Researcher: This site on YafQ, an mRNA interferase from Carnobacterium, mixes oily side chains with lysines and glutamates. How does a binder cover the first kind while accommodating the charges of the second?

The target is: MLKLRKTSLFKKQYKKMISSGRYKEENFVEILKKLVNQEPLDEKHNDHSLVGQKRPVRELHINPDWLLIYLIDDKQLILTVVQTGTHSDLFGHKQQF

The starting nanobody is: DVQLVESGGGLVQPGGSLRLSCAASGRTSLLNVMGWFRQAPGKAREFVVAIDVLGQTVDAVSLEGRFTISRDNAKNTVYLQINSLRPEDTAVYYCASGEDLTYSFPVRPSDADYWGQGTLVTVSS

Modeller: All structures and binding changes here are computed, not measured. Numbering runs sequentially along each chain, without an antibody scheme. Initially, the binder's CDR1 loop lies against target helices around Y14 and E25, CDR2 reaches target V29 and V36, and CDR3 meets target K6, K11 and K15. Each mutant is compared with the parent, the best binder so far.

Researcher: Could L31E with E99Y give the binder a tighter hold?

Modeller: No, a far looser hold is predicted. In CDR1, L31 nestles against target F10, Y14 and F28, while E99 in CDR3 forms salt bridges with target K11 and K15. The mutant has no reliable pose. Burying a charge or losing those bridges could each be responsible.

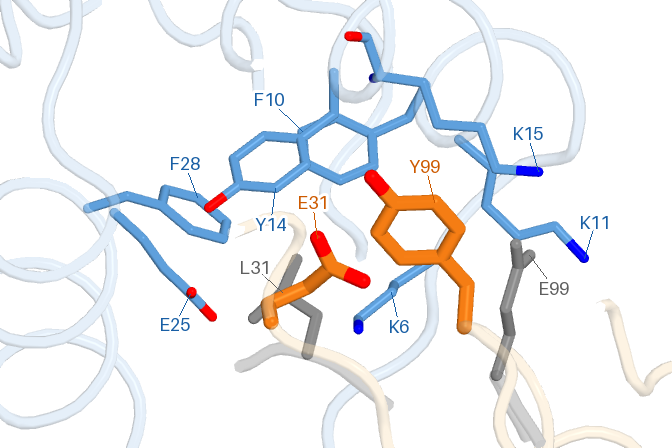
L31E and E99Y near target F10, K11, Y14 and K15, with old side chains gray, new ones orange and target residues blue. In every panel, a dashed line is a polar contact in that particular model; some don't hold up in repeat predictions, and the text doesn't count them.

Researcher: Does L30I outperform the parent?

Modeller: No, predicted binding is on par, so leucine stays. This CDR1 residue lies against target E25, E26 and V29, with a backbone hydrogen bond to E25. Isoleucine retains only the packing with E25 and V29, which apparently suffices.

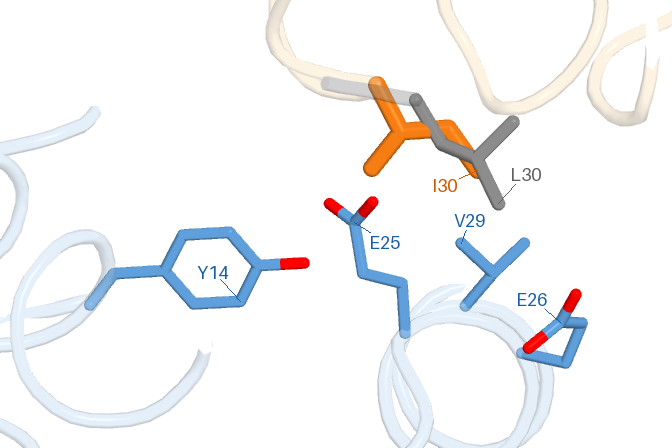
L30I beside target E25, E26 and V29.

Researcher: Does binding get worse or better with L31I and Q56Y?

Modeller: Far worse, the model predicts. Binder L31 fits the target's aromatic patch and Q56, in CDR2, touches target M1, but the mutant cannot be placed confidently. Isoleucine branches closer to the backbone and may fit badly, though this pair cannot separate the two effects.

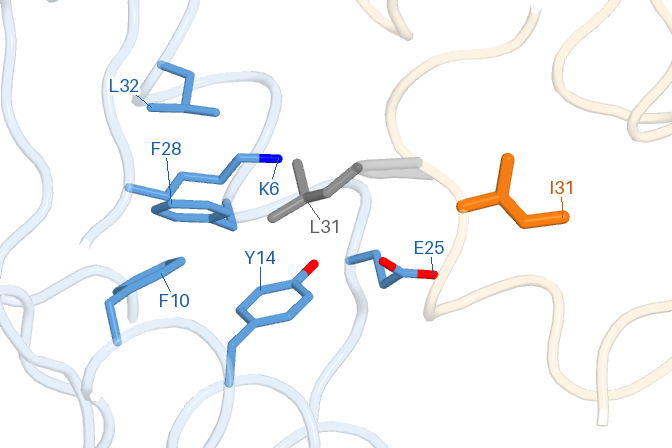
L31I laid onto the parent's pose, near target F10, Y14 and F28.

Researcher: Is L31R neutral for binding?

Modeller: No, it is predicted to be highly detrimental. Leucine's aromatic contacts and backbone hydrogen bond to target K6 give way to an uncertain pose. A long, charged arginine probably suits that nonpolar patch poorly.

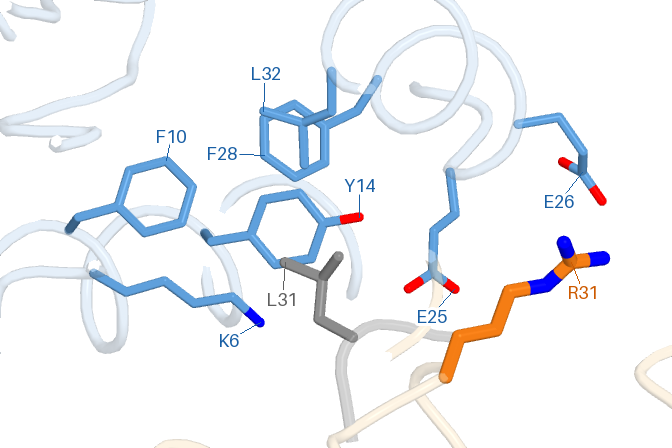
L31R among target K6, F10, Y14 and F28.

Researcher: Is T28I with S104G expected to keep, gain or lose binding?

Modeller: It is expected to gain, and becomes the parent. Position 28 in CDR1 only grazes target E25 either way, and 104 in CDR3 has no lasting contact. Elsewhere, binder L54 gains contact with target L4, while binder E99 loses its bridge to target K11. These contacts do not clearly explain the improvement.

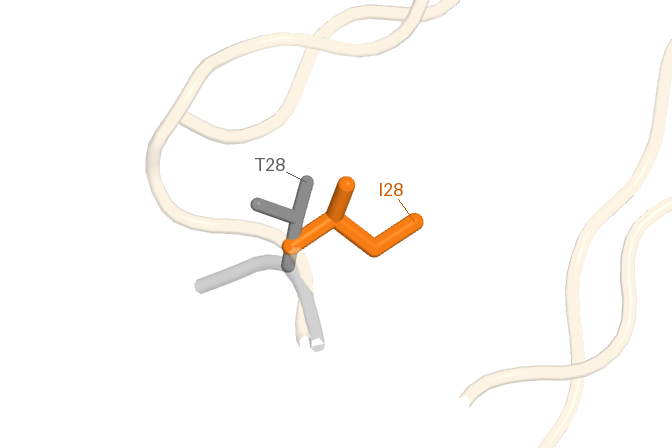
T28I, with no target residue close enough to draw.

Researcher: Do I28T and V33I make the binder stickier?

Modeller: No, less sticky in the prediction. The restored threonine brushes target E25 as isoleucine does, and position 33, also in CDR1, has no steady contact before or after. Binder L54 loses target L4, suggesting an indirect effect that neither mutation can be singled out for.

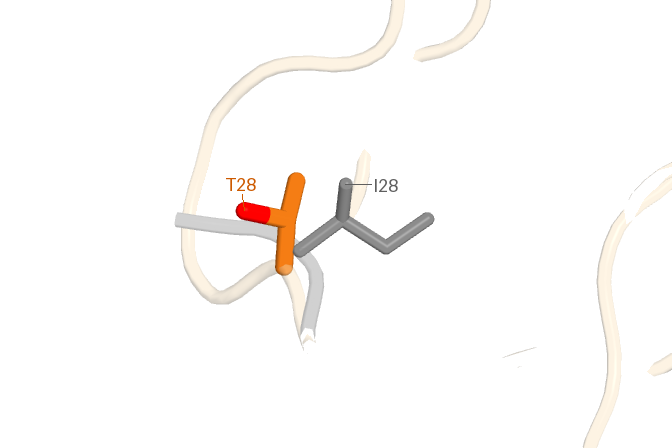
I28T, with no target residue within drawing range.

Researcher: Could D100F tighten the hold?

Modeller: No, the modelled hold is looser. D100 in CDR3 forms a salt bridge with target K11, which uncharged phenylalanine merely skims. Binder Y103 picks up target I78, but binder V53 leaves target V29, and binder E99 loses its backbone hydrogen bond to target K6.

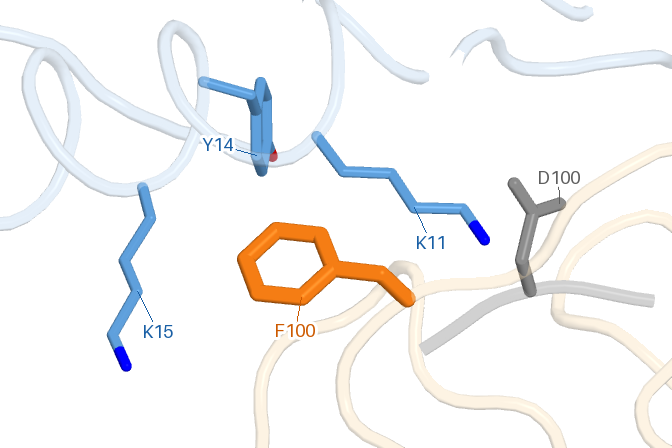
D100F near target K11, Y14 and K15, with the old binder laid onto the new pose.

Researcher: Is it correct that S29N with E99Q outperforms the parent?

Modeller: No, it is predicted to underperform. S29 in CDR1 hydrogen-bonds to target E25, whereas asparagine makes only glancing contacts. Binder Q99 keeps the backbone bond to target K6 and touches K11, but gives up glutamate's bridge to target K15. Either lost polar interaction could matter.

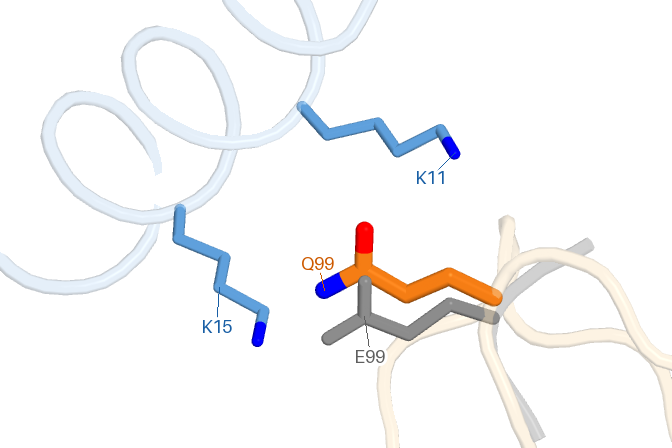
E99Q beside target K11 and K15.

Researcher: Is binding worse or better with L31A?

Modeller: Far worse, by prediction. Alanine keeps the backbone bond to target K6 and contact with Y14, but cannot reach F10 or F28. Binder L30 also loses target V29. Being nonpolar seems insufficient without the size to fill this patch.

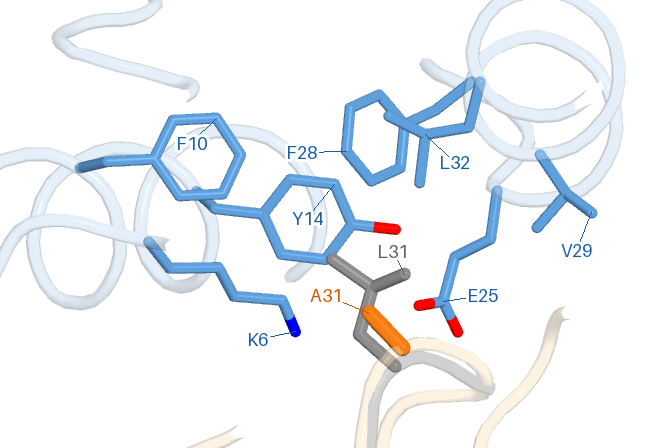
L31A facing target F10, Y14 and F28.

Researcher: Is L30K with T102L a neutral change?

Modeller: No, it is computed to be strongly detrimental. Lysine retains only target E26, losing E25 and V29. Position 102 in CDR3 trades a faint touch on target K3 for faint ones on K6 and K11. Binder Q56 gains target K3, while binder V53 loses target V29. The lost leucine contacts are a plausible cause, though not isolated.

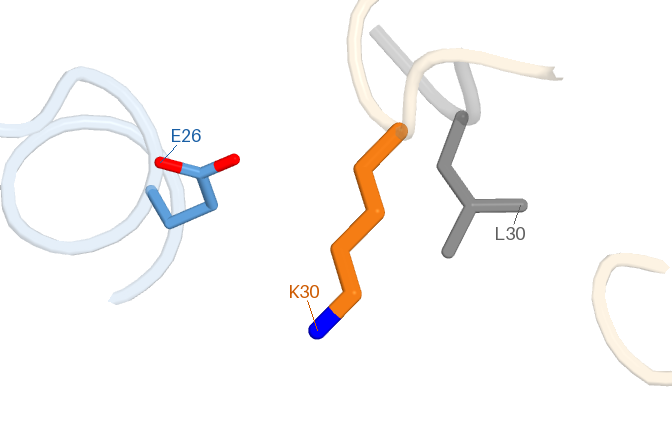
L30K beside target E26, with the old binder laid onto the new pose.

Researcher: Should I28N with S29D keep, gain or lose binding?

Modeller: It is expected to lose binding. Binder position 28 gives up its faint contact with target E25, and binder L54 loses target L4. Aspartate rests against target Y14, but replaces serine's hydrogen bond with a negative charge beside E25, which probably repels it.

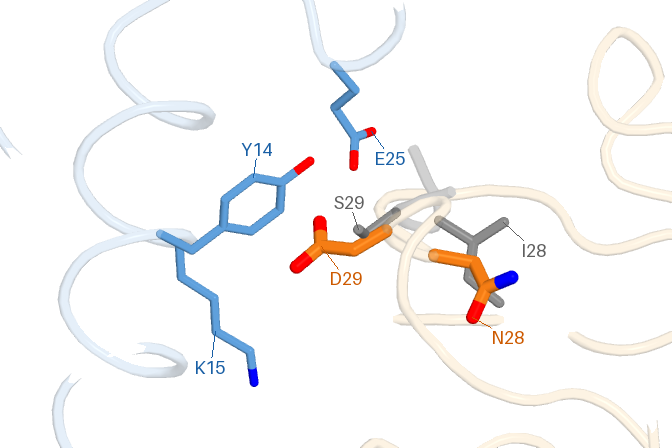
S29D and I28N near target Y14, K15 and E25.

Researcher: Do S29T and L30H make it stickier?

Modeller: No, much less sticky as modelled. Threonine leans on target Y14 instead of bonding to E25, despite having a hydroxyl too. Histidine keeps leucine's contacts with target E25 but loses E26 and V29. Both mutations may disturb CDR1's fit.

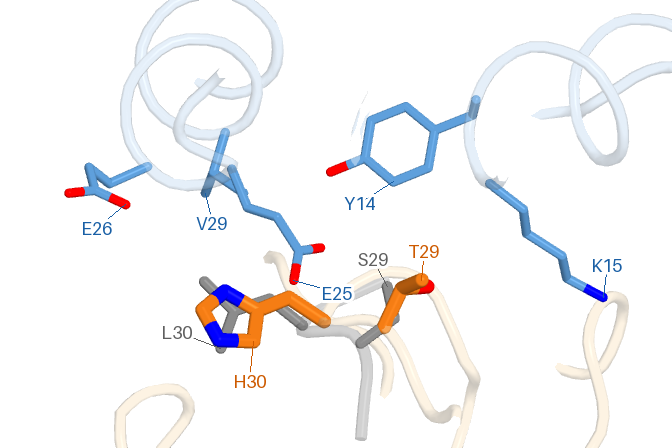
L30H and S29T near target Y14, E25, E26 and V29.

Researcher: Could L54I with P106G give a tighter hold?

Modeller: Yes, a tighter hold is predicted, and both carry forward. In CDR2, leucine contacts target L4, L32, K33 and V36, while isoleucine contacts M1, L32 and V36. Position 106 in CDR3 has no steady contact either way. A better nonpolar fit or a freer loop might help, but the credit cannot be assigned.

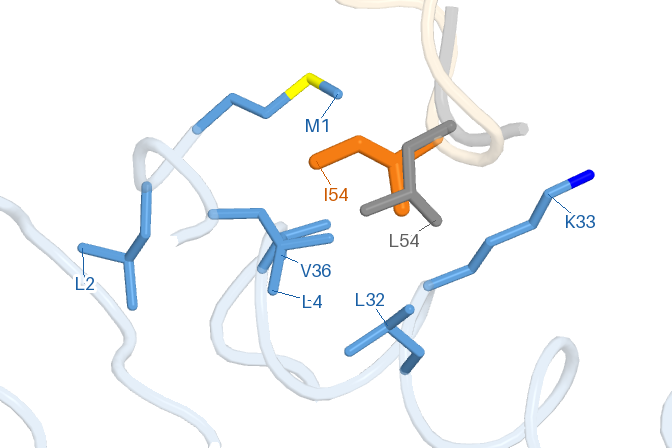
L54I among target M1, L4, L32, K33 and V36.

Researcher: Does Q56Y alone outperform this parent?

Modeller: Yes, it does in the prediction, and becomes the parent. Glutamine here touches target K3 and hydrogen-bonds to the backbone of target L2. Tyrosine keeps only K3, so the contacts alone do not explain the gain, though its ring may cover lysine's hydrocarbon stem better. This points to L31I as the problem in the earlier pairing, albeit in a different parent.

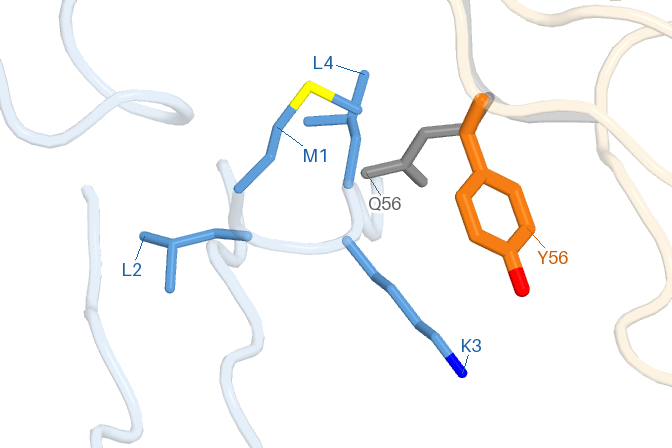
Q56Y beside target M1, L2, K3 and L4.

Researcher: Does binding get worse or better with S29K and V53W?

Modeller: Far worse is the prediction. Binder S29 bonds to target E25, and V53 in CDR2 sits against target V29, but no dependable pose emerges for the mutant. Both replacements may be too bulky, even though lysine's charge complements E25.

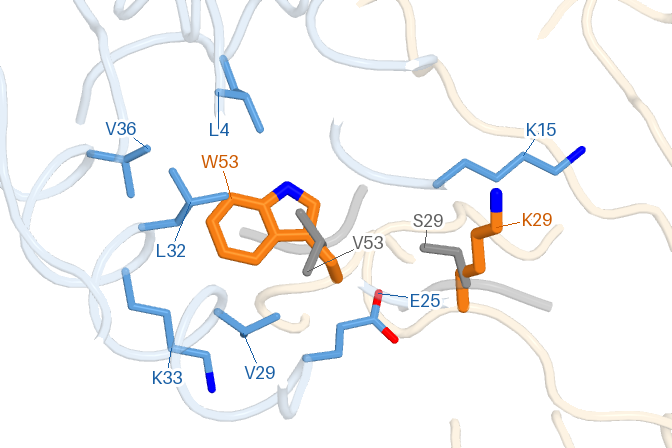
V53W and S29K near target E25, V29, L32 and K33.

Researcher: Is I54S with Y56L neutral?

Modeller: No, predicted binding falls sharply. In this parent, I54 contacts target L4 and V36, while small, polar serine keeps only V36. Leucine at 56 touches target M1 instead of K3. CDR2 probably buries less nonpolar surface, through either mutation or both.

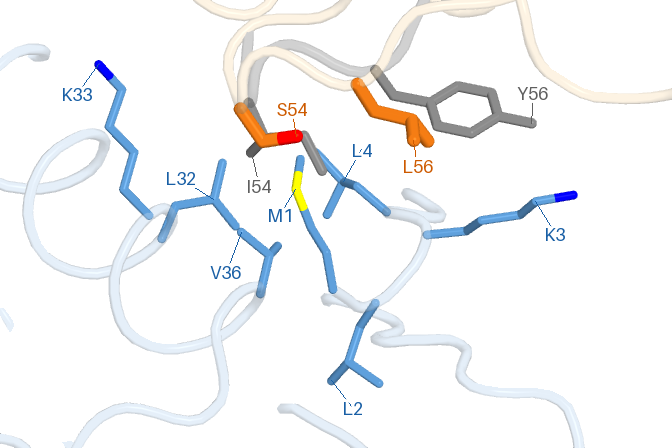
I54S and Y56L near target M1, K3, L4 and V36.

Researcher: Would D100G keep, gain or lose binding?

Modeller: It is expected to lose a great deal. Glycine removes the salt bridge to target K11, and binder E99 again loses its backbone bond to target K6. Aspartate may help hold its neighbour in place.

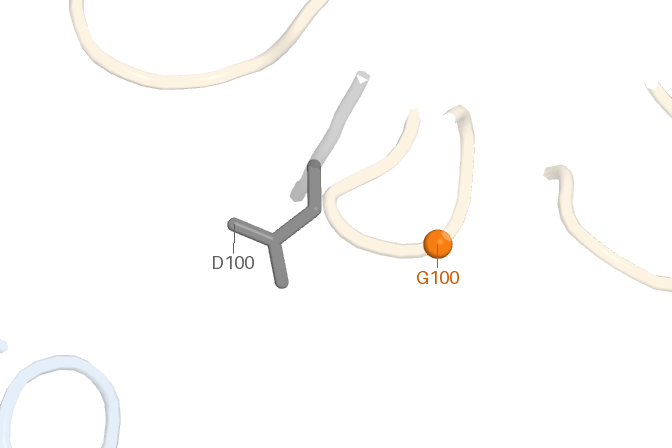
D100G, with the old binder laid onto the new pose and no target residue close enough to draw.

Researcher: Does D100I make the binder stickier?

Modeller: No, far less sticky in the model. Isoleucine finds no stable contact, and the same links to target K11 and K6 disappear. Since aromatic, tiny and branched replacements all fall short, the missing carboxylate is the likeliest reason.

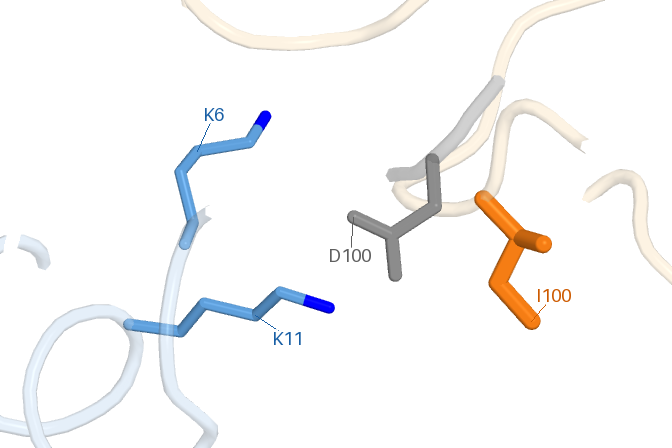
D100I near target K6 and K11.

Researcher: Which design is best overall?

Modeller: The one carrying T28I, L54I, Q56Y, S104G and P106G. It is predicted to bind far better than the start, with a confidently modelled interface.

Its sequence is: DVQLVESGGGLVQPGGSLRLSCAASGRISLLNVMGWFRQAPGKAREFVVAIDVIGYTVDAVSLEGRFTISRDNAKNTVYLQINSLRPEDTAVYYCASGEDLTYGFGVRPSDADYWGQGTLVTVSS

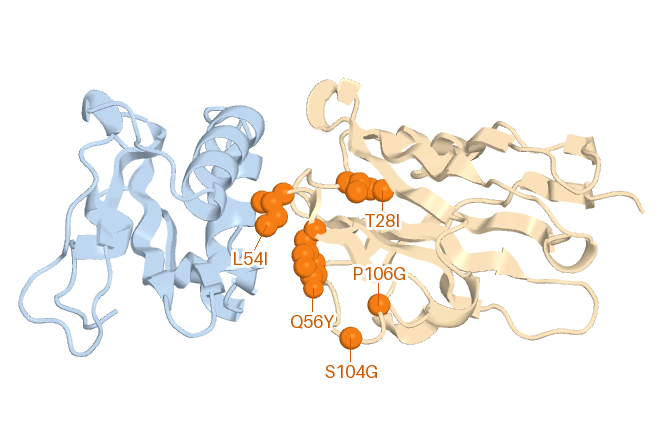
The final complex, with the target pale blue, the binder pale orange and side chains that differ from the start as orange spheres.

Researcher: What does this target want from a binder?

Modeller: In CDR1, the predictions favor leucine at 31 against target F10, Y14 and F28, leucine or isoleucine at 30, and a small serine at 29 bonding to target E25. In CDR2, they favor V53 against target V29, I54 against target L4 and V36, and Y56 along target K3. In CDR3, they favor acidic E99 and D100, both pairing with target K11 and the former also with K15, while binder Y103 touches target K3 and bonds to the backbone of target L4.

They disfavor charging or shrinking binder position 31, and probably changing its branching, as well as removing the acid at 100. On the less certain evidence of paired mutations, they also disfavor larger residues at 29 and 53, polar ones at 30 and 54, and an uncharged residue at 99.